# Side-chain swaps in a minibinder against a RelE/ParE family toxin

A lone arginine sits on a loop in an otherwise helical site on the target, a bacterial RelE/ParE family toxin from a type II toxin-antitoxin system. The binder is a helical minibinder of 64 residues. Nothing here has been assayed: all structures and effects on binding are model predictions.

Target sequence: MAYKLAIPEHTEHQIDKCISYIVNTLRNPSAASAVLDDIEHAYDLLEETAESFAFCKDPYLQSKGYRKLTLEKHDYVFIYRVDGETVYLAGFFHMLENYRTKL

Starting binder sequence: MSRLFIETMARIAHDLSKEQLRGALPVLEQIREEIRRAGIRSEEDAETAELSEEVIAEIERLIA

Here is the predicted structure of the unmutated complex.
């Protein structure tokens, strides 16, 4: 692997909240499993080639070195940055969230 | 089906209602069968298999 993922507790919590919502509120555990499969694929991409994905277009986030990876099959994004060989997963958000205020 | 779903359920199961746990259980059982069919090829596979059994057992306790 080219990179090691660092997944802070707050990012893990964001994922857990998303999955809990799909399972509990939407009553769709199969969809929750599918989202997590897509997340697992995103982790593989980041571990292999994290610097291949674009910086955030927002000037503030870009200035901090943040990049964005959109899930292949679902409307979620990871906001992350690369520090040497470590990928720091700064947050997990729905595509339509105003996530710059939450970083 | 992924290890990540098992891990996530381990963290969130206590926050779900019994109705939602009953709905999630078949998905976890399908993942367990996929792990069993694929076999244990690494230490990581063994850890995932063990976790799947533990999470399913805990959910069954929560439903009871």
């Amino acid at each position: 692997m080219a990179y090691k993922l660092a997944i802070p507790e707050h990012t893990e919590h964001q994922i857990d909240k998303c999955i809990s919502y799909i399972v509990n509120t939407l009553r769709n555990p199969s969809a929750a499993s599918a989202v997590l499969d897509d997340i697992e694929h995103a982790y593989d991409l980041l571990e292999e080639t994290a610097e291949s994905f674009a910086f955030c277009k927002d000037p503030y986030l870009q200035s901090k070195g943040y990049r964005k990876l959109t899930l292949e099959k679902h409307d979620y994004v990871f906001i992350y940055r690369v520090d040497g060989e470590t990928v720091y997963l700064a947050g997990f958000f729905h595509m339509l969230e105003n996530y710059r205020t939450k970083l | 089906m992924s290890r990540l779903f098992i891990e996530t359920m381990a963290r969130i199961a206590h926050d779900l209602s019994k109705e939602q746990l009953r709905g999630a259980l078949p998905v976890l059982e399908q993942i367990r069968e996929e792990i069993r069919r694929a076999g244990i090829r690494s230490e990581e596979d063994a850890e995932t298999a063990e976790l799947s059994e533990e999470v399913i057992a805990e959910i069954e306790r929560l439903i009871a």

Each step is made on, and compared with, the current lead, meaning the best design so far.

## I12E

Given I12E, the variant is expected to fall far short of the starting design in binding. The binder's Ile12, on helix 1, rests against target Asp16 and Ser20. Glutamate would put a negative charge beside Asp16, which may explain why the variant finds no reliable pose. Ile12 stays.

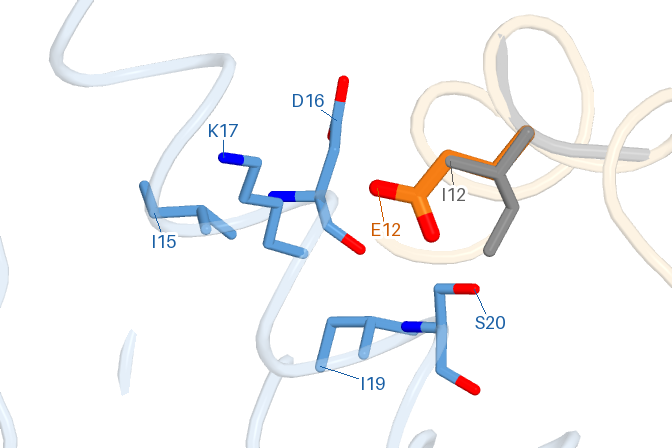
I12E laid onto the earlier pose, with the old side chain gray, the new one orange, and target Asp16, Ile19 and Ser20 blue. In every panel, a dashed line is a polar contact in that particular model; a bond that most other predictions lack is treated as absent in the text.

## L4Y

The L4Y form is predicted to grip the target less tightly. Leu4, on binder helix 1, nestles among target Leu36, Ile39, Glu40 and Tyr43. With tyrosine the placement is uncertain, perhaps because its ring and hydroxyl need more room than this largely nonpolar patch offers. The swap is dropped.

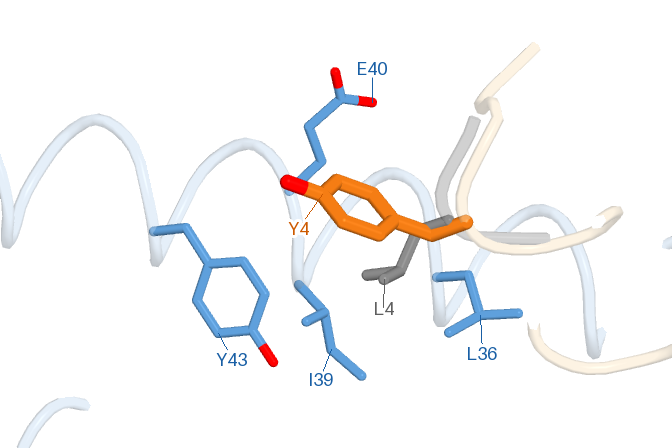
L4Y among target Leu36, Ile39, Glu40 and Tyr43.

## T8R

In silico, T8R should lower affinity. Thr8, one turn along the same binder helix, lies against target Ile19 and Leu36. A long, charged arginine probably suits these aliphatic neighbors poorly, and no dependable pose emerges. Thr8 remains.

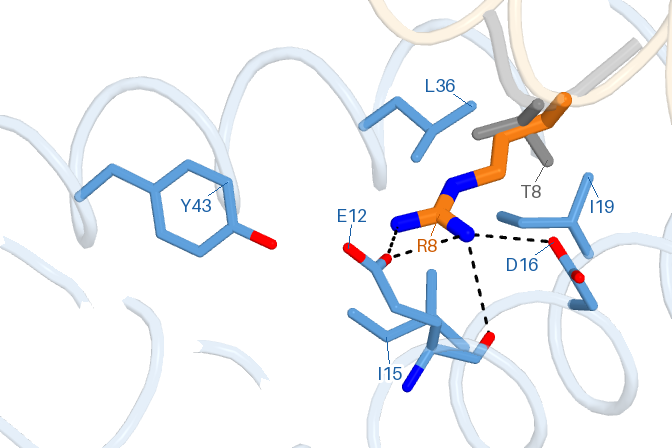
T8R near target Glu12, Asp16, Ile19 and Leu36.

## M1I+L16G+Q20L

The M1I+L16G+Q20L variant is modeled to bind less tightly than the current lead. Binder Met1 only grazes target Asp37, while Leu16, in the loop after helix 1, and Gln20, on helix 2, both meet target Asn24. Glycine removes a packing side chain and may loosen the loop, but the pose is unresolved and no swap can be singled out. None is kept.

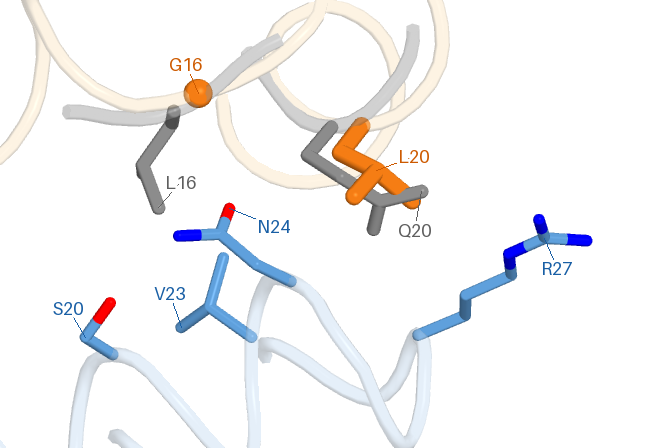
Q20L and L16G beside target Ser20, Val23, Asn24 and Arg27.

## S17D

In terms of predicted binding, S17D is a large improvement over the current lead. Serine and aspartate at this binder loop position both just brush target Asn24, and the only added contact is distant, between binder Ser2 and target Asp37. The contacts do not explain a gain this large, though aspartate might steady the loop or complement the charge of target Arg27. Asp17 is carried forward.

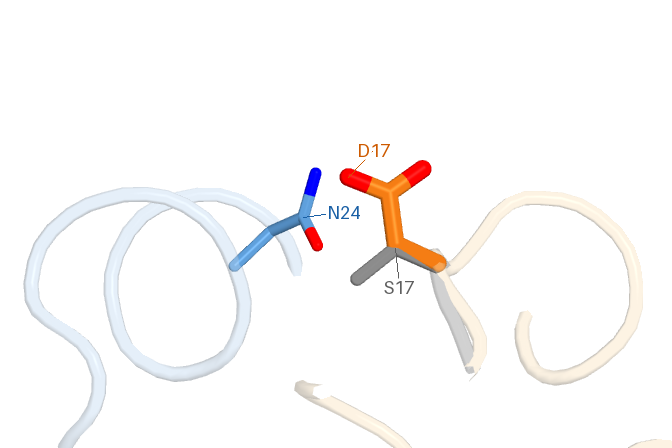
S17D next to target Asn24.

## Q20E

With Q20E in place, the binder is predicted to underperform the current lead by a wide margin. Binder Gln20 now lies against target Val23, Asn24 and Arg27. Glutamate has nearly the same shape, yet yields no trustworthy pose. Partly burying a charge against Val23 may cost more than any attraction to Arg27 repays. The swap is discarded.

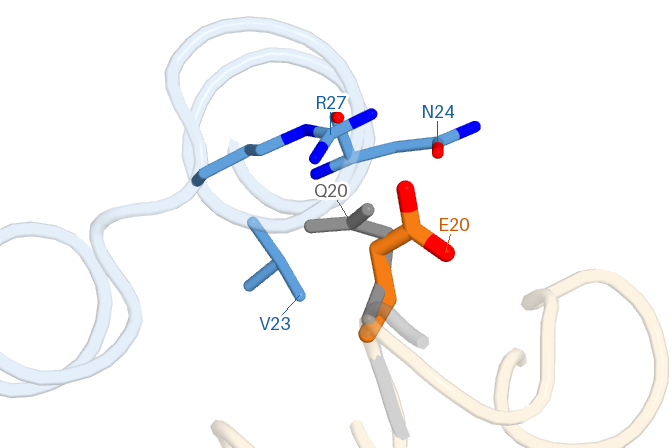
Q20E facing target Val23, Asn24 and Arg27.

## S2G

Given S2G, the variant is expected to far surpass the current lead in binding. Ser2, near the binder's N-terminus, hydrogen-bonds to target Asp37 and Glu40, whereas glycine only skims them. Losing these bonds does not account for the gain. Possibly a smaller, more flexible residue lets the start of helix 1 settle better. Gly2 joins Asp17 in the current lead.

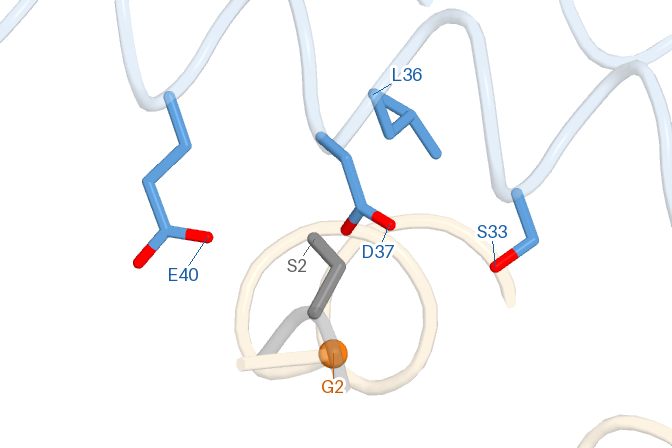
S2G near target Ser33, Leu36, Asp37 and Glu40.

## T8H+L16N+Q20W

The T8H+L16N+Q20W form is computed to grip the target much less tightly. Binder Thr8 touches target Ile19 and Leu36, while binder Leu16 and Gln20 share target Val23 and Asn24. Histidine and tryptophan add bulk, and asparagine makes a nonpolar contact polar. Any of these could underlie the lack of a clear pose, and all are dropped.

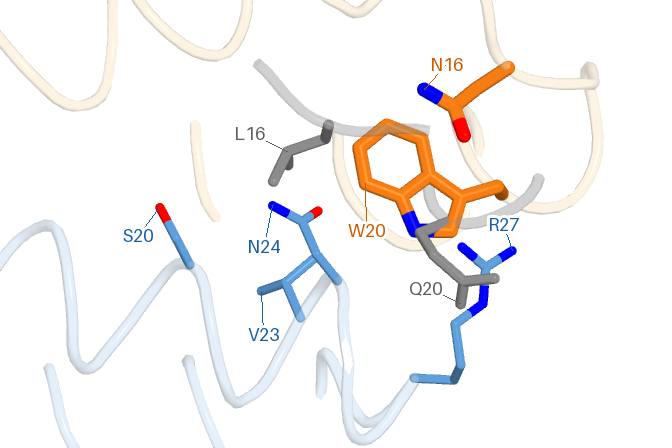
Q20W and L16N alongside target Ser20, Val23, Asn24 and Arg27.

## R11L+D17E+A24S

In silico, R11L+D17E+A24S should sharply lower affinity. In the current lead, Arg11 on helix 1 forms salt bridges with target Glu12 and Asp16, binder Asp17 makes a backbone hydrogen bond to target Asn24, and binder Ala24 touches target Pro29.

The variant docks differently. Its Leu11 meets target Cys18, Val35, His74 and Tyr76, while its Glu17 and Ser24 hold no lasting contact. Losing the salt bridges may release the original pose, although the swaps cannot be separated. The current lead stands.

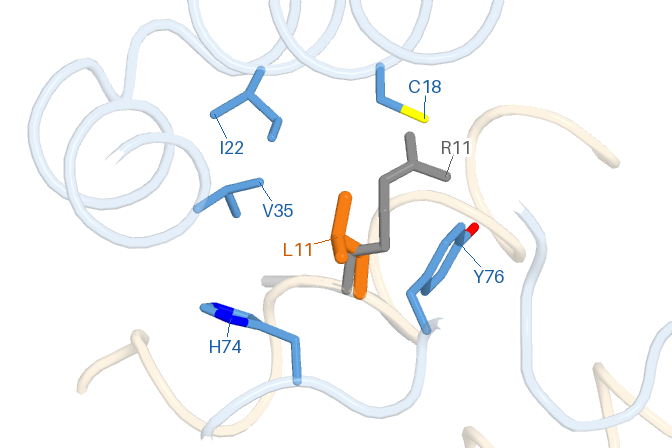
R11L with the old binder laid onto the new pose, near target Cys18, Val35, His74 and Tyr76.

## F5L+T8G+I12V

The F5L+T8G+I12V variant is predicted to bind far less tightly than the current lead. Binder Phe5 covers target Ala32, Ser33 and Leu36, and binder Thr8 and Ile12 extend that face across target Ile19. With all three side chains reduced, the pose shifts: binder Leu5 moves to target Ile19, Ser20 and Val23, and binder Gly8 and Val12 end up by target Asn24. Together the original residues probably hold helix 1 in register, and they stay.

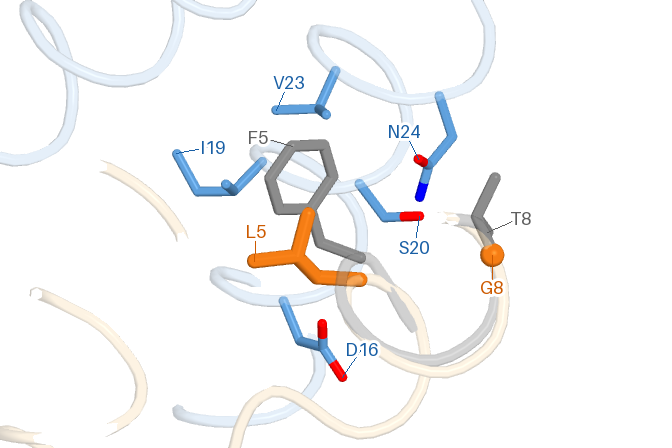
F5L and T8G with the old binder laid onto the new pose, near target Ile19, Ser20, Val23 and Asn24.

## F5Q+D17S+Q20M

In terms of modeled binding, F5Q+D17S+Q20M is a major setback, with no reliable pose. Glutamine replaces the ring lying on target Leu36 with a polar amide, serine undoes the favorable S17D, and methionine alters the surface facing target Val23 and Asn24. The first two are plausible causes, but their shares are unknown. None carries forward.

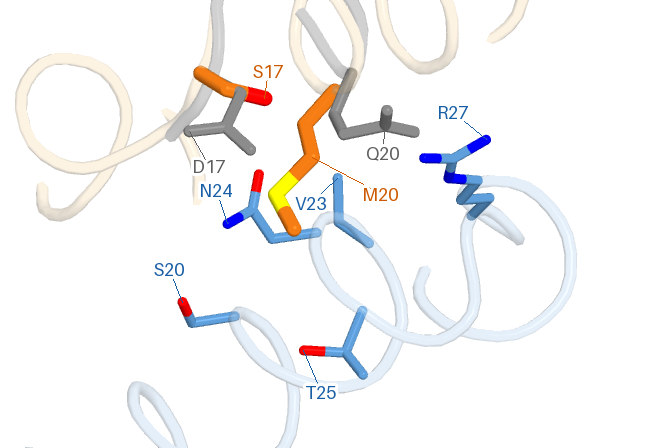
Q20M and D17S laid onto the earlier pose, by target Val23, Asn24 and Arg27.

## D17A

With D17A in place, the binder is expected to greatly underperform the current lead. Binder Asp17 leans on target Asn24 and bonds to it through the backbone. Alanine could in principle make that bond too, yet its pose is uncertain. Together with the serine comparison, this suggests that the aspartate side chain itself matters. Asp17 is retained.

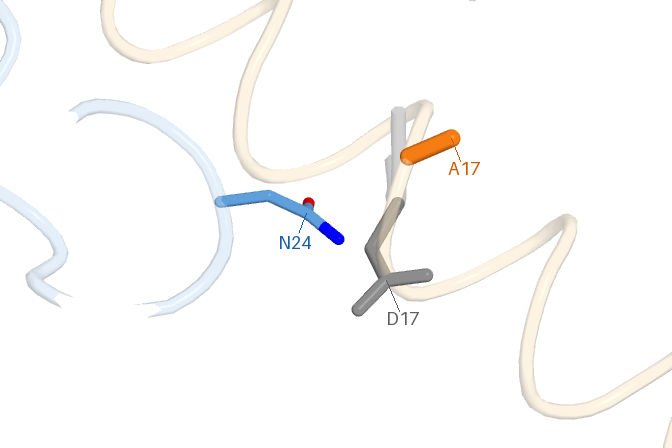
D17A laid onto the earlier pose, beside target Asn24.

## L4F+R11Y+E19Q

Given L4F+R11Y+E19Q, the variant is expected to fall far short of the current lead in binding. Phenylalanine brings a ring to the patch around target Ile39, as L4Y does. Tyrosine cannot form salt bridges with target Glu12 and Asp16, and glutamine removes a negative charge close to target Arg27. No settled pose emerges, the cause cannot be assigned to one swap, and the set is dropped.

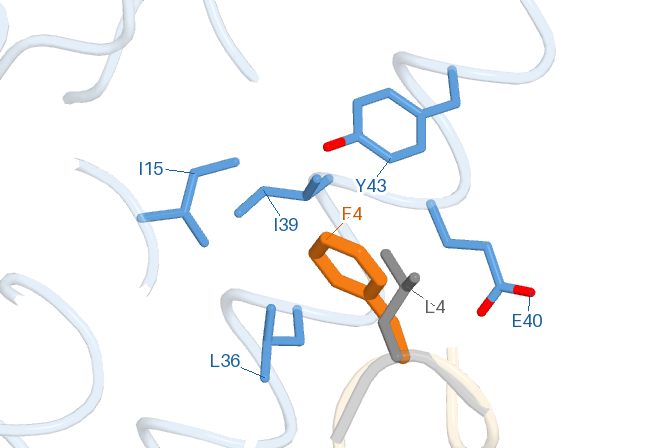
L4F laid onto the earlier pose, among target Leu36, Ile39, Glu40 and Tyr43.

## L16R

The L16R form is predicted to grip the target far less tightly. Binder Leu16 sits against target Ser20, Val23 and Asn24, where arginine keeps no stable contact. Farther away, binder Leu4 loses target Ile39 and binder Arg11 loses target Glu12. The loop leucine therefore seems to help seat all of helix 1, and it stays.

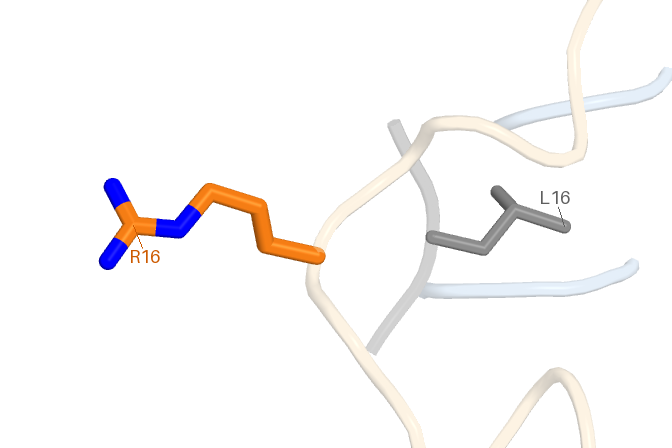
L16R with the old binder laid onto the new pose and no target residue near enough to draw.

## R11K

In silico, R11K should lower affinity substantially. Lysine keeps the salt bridge to target Asp16 but loses target Glu12, probably because its single amino group cannot span both acids as arginine's broad guanidinium does. Binder Ile12, Leu16 and Asp17 also shed contacts. New bonds from binder Glu19 to target Arg27 and from binder Gln20 to the backbone of target Asn24 apparently do not compensate. Arg11 remains.

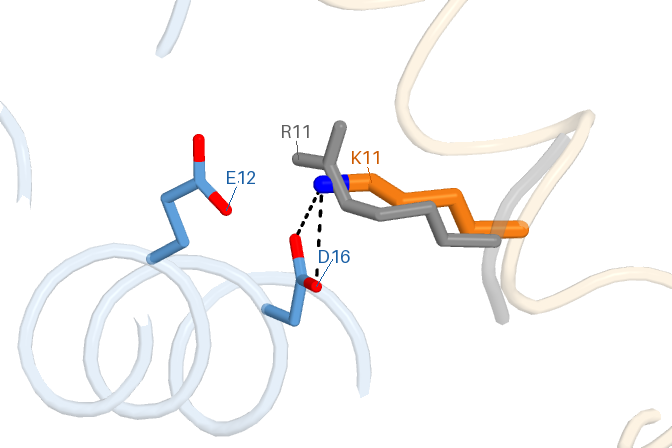
R11K opposite target Glu12 and Asp16.

## Q20A+E29L+A57E

The Q20A+E29L+A57E variant is modeled to bind more tightly than the current lead. Binder Ala20 keeps target Val23 and Asn24 but gives up glutamine's contact with target Arg27, which now forms salt bridges with binder Asp17 and Glu19. Some packing lapses, including binder Leu16 against target Ser20 and binder Ala24 against target Pro29.

The smaller residue may give the arginine room to reach both acids. However, binder Leu29 on helix 2 and Glu57 on helix 3, though without steady target contacts, could act through the fold, so the credit belongs to the set. All three swaps are kept.

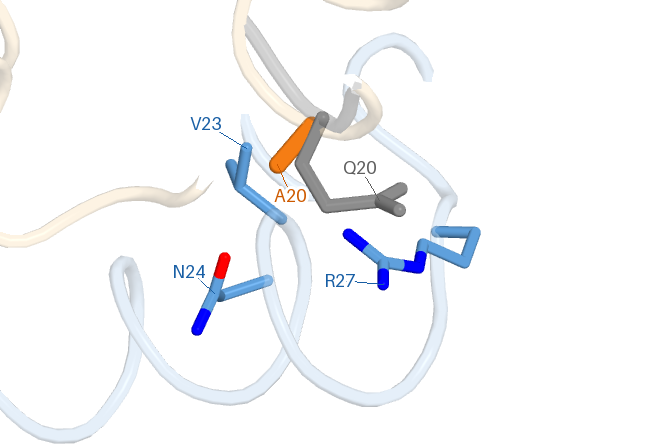
Q20A beside target Val23, Asn24 and Arg27.

## S2G+S17D+Q20A+E29L+A57E

The best design overall combines these five swaps and is predicted to bind far better than the start.

Final binder sequence: MGRLFIETMARIAHDLDKEALRGALPVLLQIREEIRRAGIRSEEDAETAELSEEVIEEIERLIA

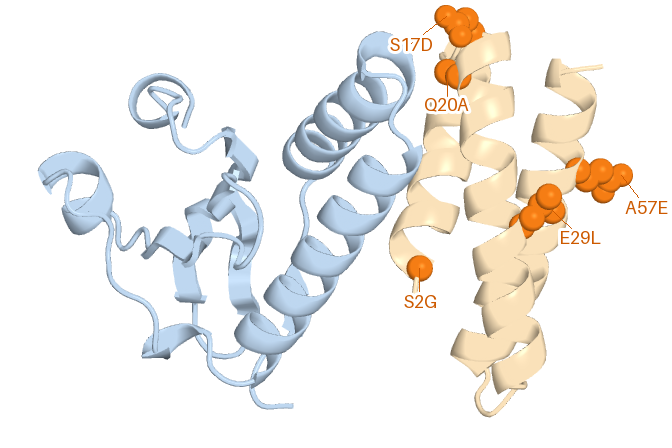
The whole final complex, with the target pale blue, the binder pale orange, and side chains that differ from the start as orange spheres.

## What this target wants from a binder

The predictions favor a closely fitted face on binder helix 1, with Leu4, Phe5, Thr8 and Ile12 covering the target surface around Ile19, Leu36 and Ile39. Beside it, they prefer arginine to lysine at binder position 11, where it pairs with both target Glu12 and Asp16. Glycine is favored over serine at position 2, and in the final design the neighboring Arg3 forms a salt bridge with target Glu40.

Around target Val23, Asn24 and Arg27, the favored binder offers a nonpolar Leu16, acidic Asp17 and Glu19 and, at least alongside Leu29 and Glu57, a small Ala20. Its Val27 rests on target Pro29.

On the binder, the predictions argue against aromatic rings at position 4, arginine at 8 or 16, glutamate at 12 or 20, replacing Asp17, and shrinking Phe5, Thr8 and Ile12 together.